Designing a minibinder against a regulatory protein from Endozoicomonas montiporae

Target sequence: MKNNRITEAIEMLGLQKLATVCGVTYQAVKKWEKRGRLPRTEWTGETSYATQIEKATDGRISRKQLISTPSAE

Starting binder: QNHGRPFSAAETEEIADDAFVDFVQRNQALFEADPKLYRKLIRFFKRLRRRVVRERGYTAEEALRAFMDREMRAFVEEELSQ

Predicted structure:
């Protein structure tokens, strides 16, 4: 079983739209999917991809489902 | 997997980043309770990441991951002892 929330987001939005929403290449999104997680920059607080995905899916995939990071603020 | 060849810079970065995320997840309650400590760890990790990429001597993923884990654990233990 290799389903993850990144795969689910790709199925809902499409690969190109997900990449556009996050401001990244589709190759970056495919890497996220392969690893089953968002990149290190999300964990350090440098990026907010999980928030962008939650918004684009109208909350169908929540930020919390995509990543649980400690607050860096 | 690398058959005795050092990982490329990109491969080293990926392994180091995986080690960082794993370390944070294993210690999530600590960093949630102490955001200042977490910010210090992030700064330390960024320096450690640059060091291992510059040196690029690793040929085994498990060795690099173990090194990253030991360094981050030692850093956190030192900070908590202050």
């Amino acid at each position: 079983m290799k389903n993850n929330r990144i795969t689910e987001a790709i199925e809902m939005l499409g690969l190109q739209k997900l990449a556009t929403v996050c401001g990244v290449t589709y190759q970056a999104v495919k890497k996220w999917e392969k690893r089953g997680r968002l990149p290190r920059t999300e964990w350090t607080g440098e990026t907010s991809y999980a928030t962008q995905i939650e918004k684009a899916t109208d909350g169908r995939i929540s930020r919390k489902q995509l990543i649980s990071t400690p607050s860096a603020e | 997997q690398n058959h005795g060849r050092p990982f490329s810079a990109a491969e080293t970065e990926e392994i180091a980043d995986d080690a960082f995320v794993d370390f944070v997840q294993r210690n999530q309650a600590l960093f949630e309770a102490d955001p200042k400590l977490y910010r210090k760890l992030i700064r330390f990790f960024k320096r450690l990441r640059r060091r291992v990429v510059r040196e690029r001597g690793y040929t085994a993923e498990e060795a690099l991951r173990a090194f990253m884990d030991r360094e981050m654990r030692a850093f956190v233990e030192e900070e908590l002892s202050q």

All structures and binding outcomes described here were predictions, with no experimental measurement behind them.

Design 1. Gln28Gly removed a side chain from helix 1 of the starting binder, the first reference, which had no reliable placement on the target. Predicted binding came out about equal to the reference. The placement stayed uncertain, and the mutation was dropped.

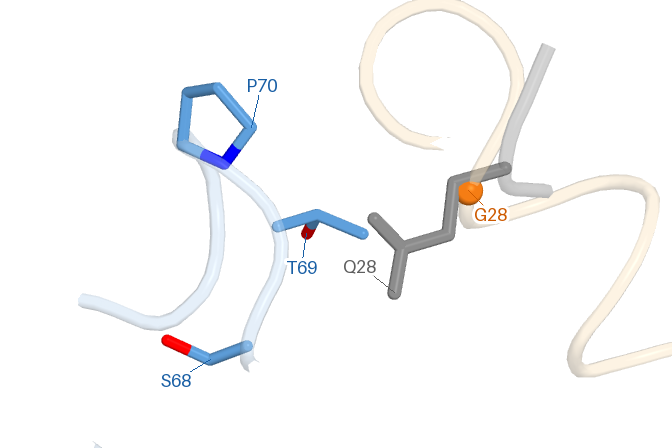
Gln28Gly, with the old side chain in gray, the new residue in orange and target Ser68, Thr69 and Pro70 in blue. Each close-up shows one of several predicted models, with close polar atoms joined by dashes; the text counts only contacts that most of the models share.

Design 2. Gln28Arg put a positive charge at the same position, where no contacts could be assigned. Predicted binding moved in neither direction. No clear binding mode emerged, and the reference stood.

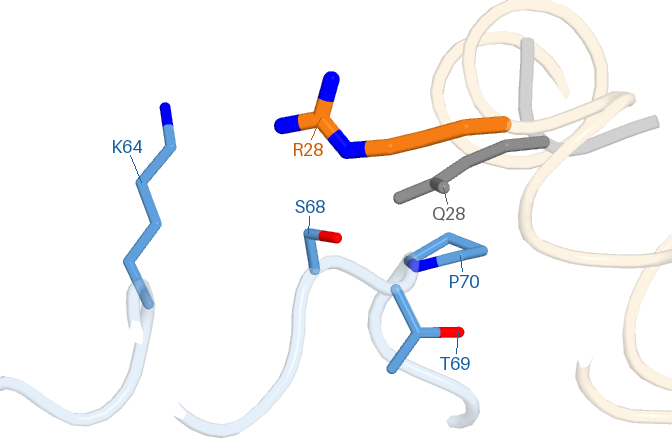
Gln28Arg with target Lys64, Ser68, Thr69 and Pro70.

Design 3. Val21Asp made a hydrophobic helix 1 residue, also without assignable contacts, acidic. In predicted binding, this was a step backward from the reference. Neither complex was dependable enough for contacts to explain why.

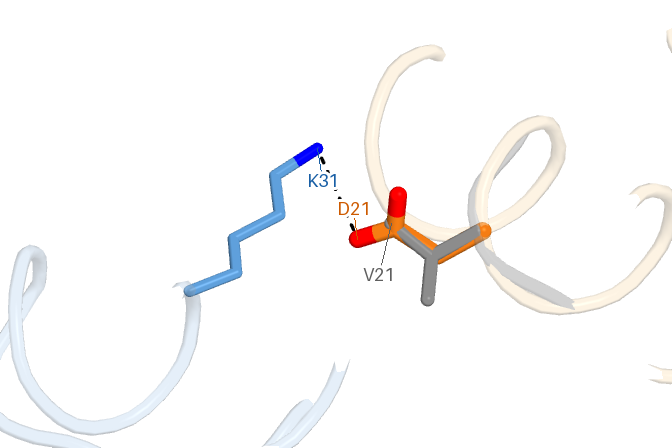
Val21Asp with target Lys31, the old binder laid onto the new pose.

Design 4. Val24Trp replaced another helix 1 valine of undefined contacts with a large aromatic residue. Binding was predicted to be stronger than for the reference. The binder now had a defined placement, with Trp24 against target Trp43 and Ile67, probably because the indole covered hydrophobic surface beyond valine's reach. This design became the reference.

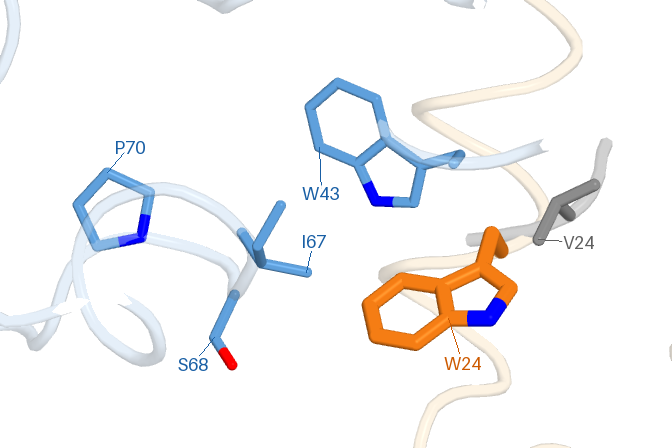
Val24Trp with target Trp43, Ile67, Ser68 and Pro70.

Design 5. Asp17Glu lengthened a helix 1 side chain that lay against target Arg40 and formed a salt bridge with it. Predicted binding moved sharply downward. The defined placement was lost although the charge was conserved, suggesting that the pairing depended on aspartate's shorter reach.

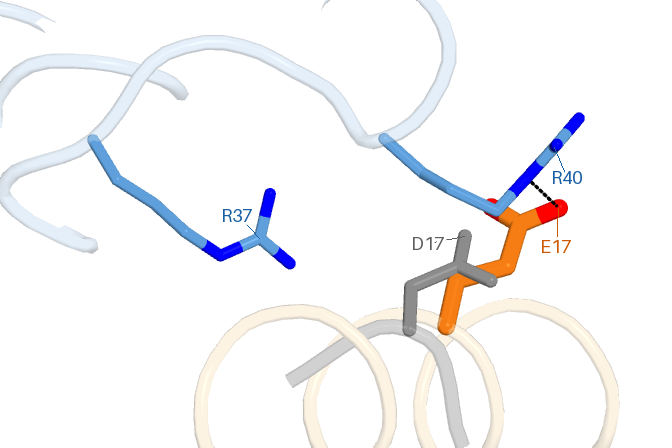
Asp17Glu with target Arg37 and Arg40.

Design 6. Gln25Glu altered a helix 1 residue that hydrogen-bonded to the backbone of target Ile67 and touched target Ser68 and Thr69. In predicted binding, it was a large step backward. No dependable complex remained. Glutamate lacks the amide's hydrogen-bond donor, and its charge may have been costly to bury there.

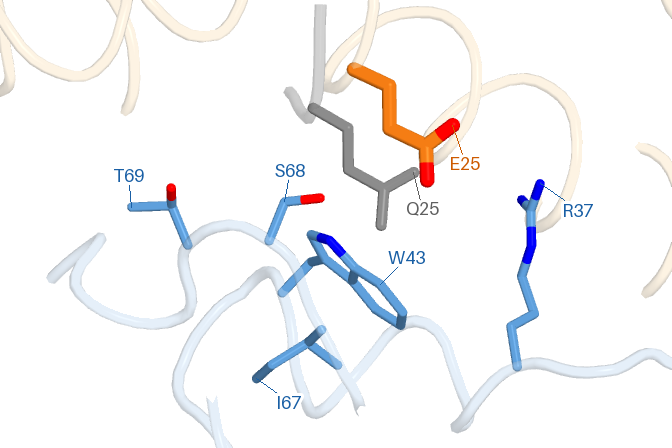
Gln25Glu with target Trp43, Ile67, Ser68 and Thr69.

Design 7. Glu14Lys/Lys46Ala changed two helices. Glu14, in helix 1, had formed salt bridges with target Lys31 and Arg35, while Lys46, in helix 2, only grazed target Thr44 and Glu46. Modelled binding came out far weaker than for the reference, and the placement became uncertain. Repulsion between Lys14 and the basic target residues was plausible, but neither mutation was tested alone.

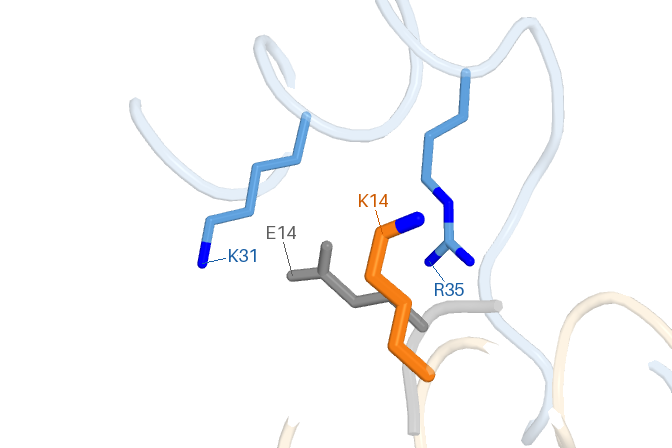
Glu14Lys with target Lys31 and Arg35.

Design 8. Asp17Glu/Gln25His changed both the partner of target Arg40 and the residue bonded to the backbone of target Ile67. Predicted binding fell steeply, leaving no trustworthy contacts. Because Asp17Glu had been very damaging alone, the effect of histidine could not be judged.

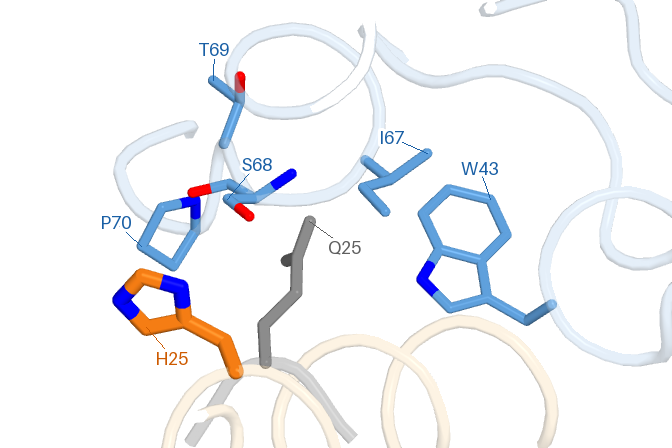
Gln25His with target Trp43, Ile67, Ser68 and Thr69.

Design 9. Asp18Asn neutralized a helix 1 residue that formed salt bridges with target Arg35 and Arg37. This was a setback in predicted binding, and the binder lost its clear placement. Since asparagine is nearly the same size, the missing charge was the likely cause.

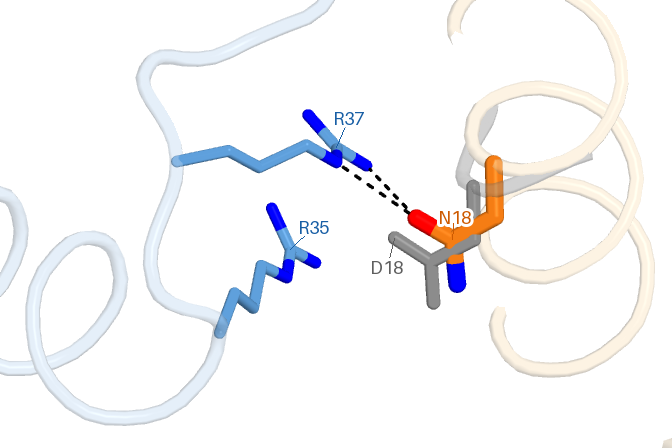
Asp18Asn with target Arg35 and Arg37.

Design 10. Gln28Arg was tried again, now in a reference where Gln28 rested on target Ser68 and hydrogen-bonded to it. Computed binding came out weaker, with no settled binding mode. Arginine probably disrupted a polar contact that the starting binder had never securely made, which would explain its neutrality in design 2.

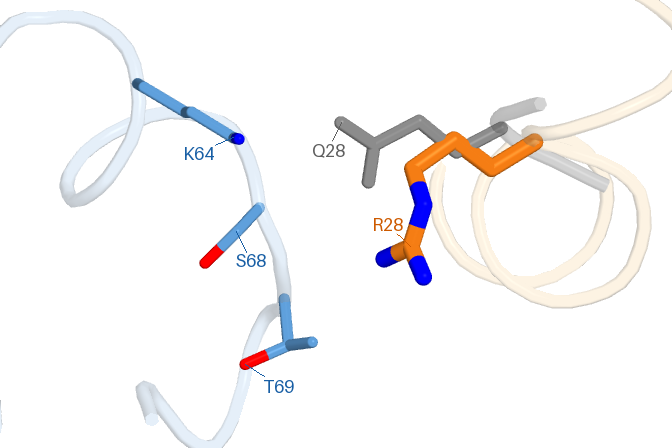
Gln28Arg with target Lys64, Ser68 and Thr69.

Design 11. Phe20Leu removed a helix 1 aromatic ring that lay against target Trp43. The direction of predicted binding was downward. Leu20 touched target Arg40 instead, and binder Tyr38 came against target Trp43, but these contacts apparently did not make up for the ring.

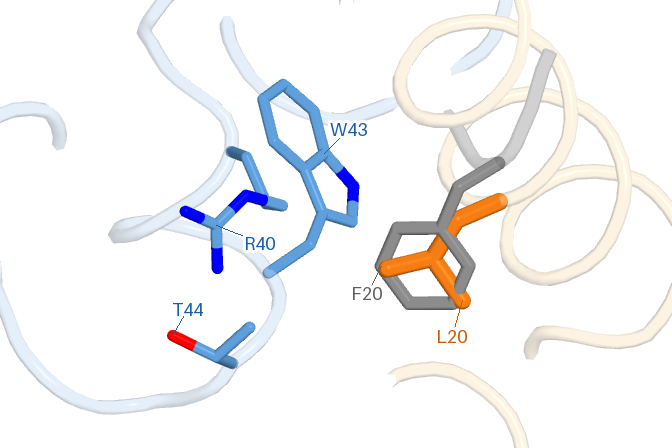
Phe20Leu with target Arg40, Trp43 and Thr44.

Design 12. Asp18His/Gln28Arg replaced the acidic partner of target Arg35 and Arg37 along with the hydrogen-bond partner of target Ser68. In predicted binding, the pair was a major step backward, and no contacts could be trusted. The loss exceeded that from Gln28Arg alone, again suggesting a role for the charge of Asp18.

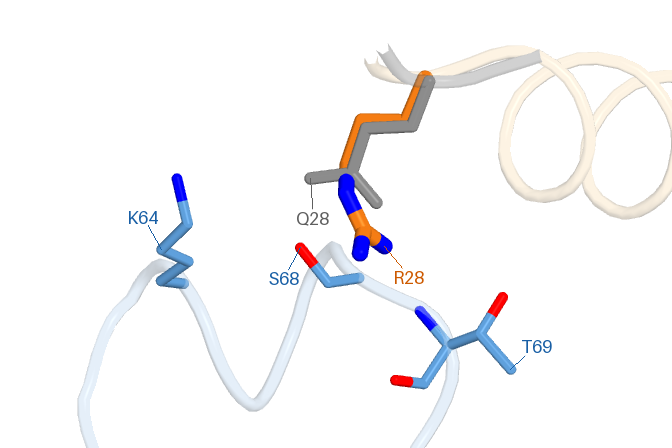
Gln28Arg with target Lys64, Ser68 and Thr69, the variant laid onto the earlier design's pose.

Design 13. Gln25Leu/Lys36Arg replaced the glutamine contacting target Ile67, Ser68 and Thr69, and a helix 2 lysine with no persistent target contact. Predicted binding came out stronger, and this design became the reference. Leu25 gave up the backbone hydrogen bond but still touched target Ser68, while Arg36 found no lasting partner. Binder Asp18 gained a backbone hydrogen bond to target Arg37, and binder Phe20 and Val21 settled against target Arg40. Packing was lost between binder Glu14 and target Arg35, and between binder Trp24 and target Ile67. Leucine may have let helix 1 seat more favorably, although its effect was not separated from that of Arg36.

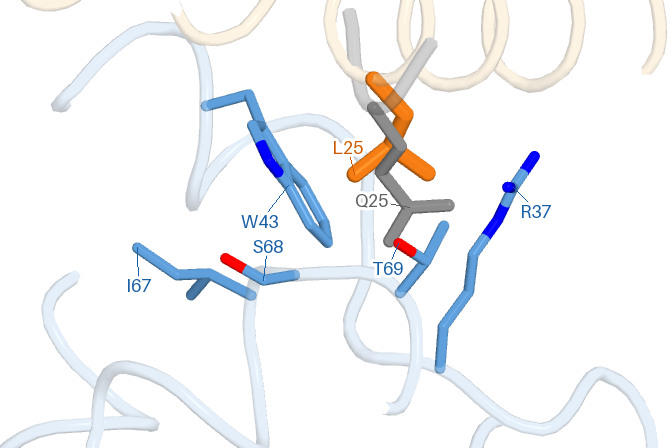
Gln25Leu with target Trp43, Ile67, Ser68 and Thr69.

Design 14. Lys46Phe replaced a helix 2 lysine that by now formed a salt bridge with target Glu46. Predicted binding moved strongly upward, making this the new reference. Phe46 lay against target Arg40 and Thr44, and binder Glu32 gained a salt bridge with target Lys64. Covering the arginine side chain and neighboring threonine with a nonpolar ring was probably worth more than the lost ion pair.

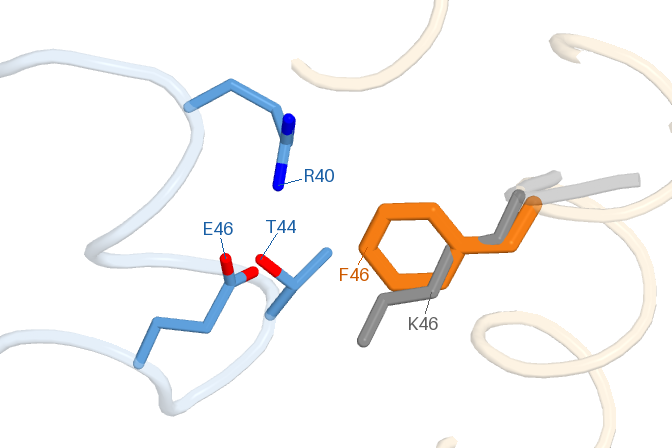
Lys46Phe with target Arg40, Thr44 and Glu46.

Design 15. Ile42Tyr enlarged a helix 2 residue that rested on target Thr44. For predicted binding, this was a large step backward from the reference. Tyr42 touched target Arg40 and Thr44 and hydrogen-bonded to target Arg40 and Glu46. However, binder Phe20 lost target Trp43 and Thr44, and binder Leu25 lost target Ser68. Target Arg35 gained a salt bridge with binder Glu61 but also came near the like charge of binder Arg65. The bulky ring seemed to have shifted the binder, spoiling the fit of helix 1.

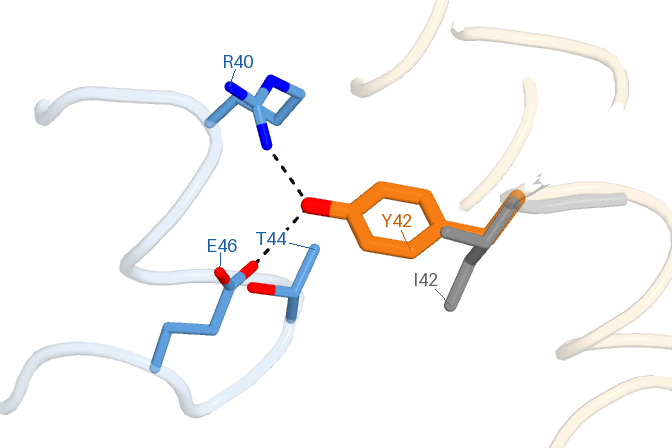
Ile42Tyr with target Arg40, Thr44 and Glu46, the old binder laid onto the new pose.

Design 16. Glu32Phe/Phe46Tyr replaced the helix 1 partner of target Lys64 and added a hydroxyl to the ring covering target Arg40 and Thr44. Modelled binding came out much weaker than for the reference. Phe32 made no lasting target contact, whereas Tyr46 kept the ring's packing and hydrogen-bonded to target Arg40 and Glu46. Binder Phe20 left target Arg40, and binder Gln28 lost its hydrogen bond to target Ser68. The missing salt bridge, a shift to accommodate the hydroxyl, or both could have been responsible.

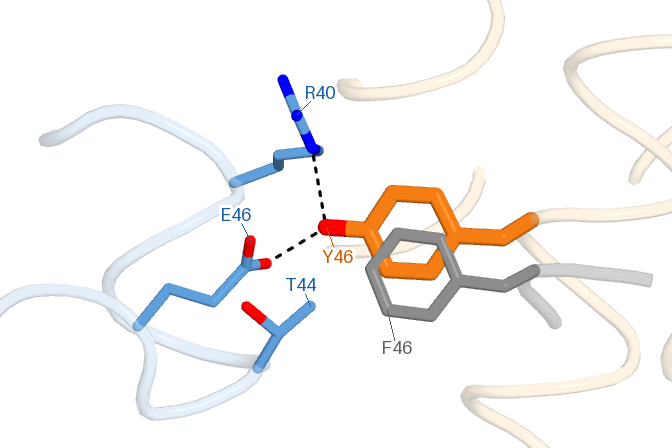
Phe46Tyr with target Arg40, Thr44 and Glu46.

The best binder overall was design 14, carrying Val24Trp/Gln25Leu/Lys36Arg/Lys46Phe. It had a confidently modelled interface and was predicted to bind far better than the starting binder.

Final sequence: QNHGRPFSAAETEEIADDAFVDFWLRNQALFEADPRLYRKLIRFFFRLRRRVVRERGYTAEEALRAFMDREMRAFVEEELSQ

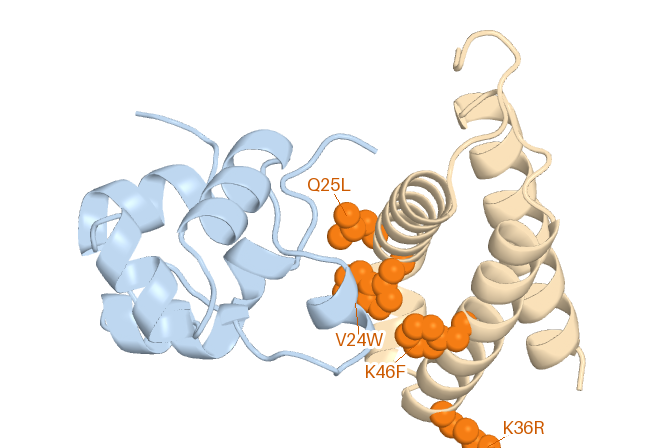
The final complex, with the target in pale blue, the binder in pale orange and side chains that differ from the start as orange spheres.

Against this target, the predictions favored a hydrophobic center flanked by acidic residues. Binder Phe20, Val21 and Trp24 in helix 1, with Ile42, Phe45 and Phe46 in helix 2, together covered target Arg40, Trp43 and Thr44. Phenylalanine was preferred at positions 20 and 46, tryptophan at 24, and the compact isoleucine at 42. Short, charged aspartates suited binder positions 17 and 18, facing target Arg35, Arg37 and Arg40, while binder Asp22 and Glu32 paired with target Arg37 and Lys64, respectively. Beside target Ser68, the favored binder residues were the uncharged Leu25 and Gln28.

The predictions argued against lengthening binder Asp17, neutralizing Asp18, placing an acid at 21 or 25, or placing arginine at 28. They also disfavored tyrosine at 42, where new hydrogen bonds came with a loss of packing elsewhere.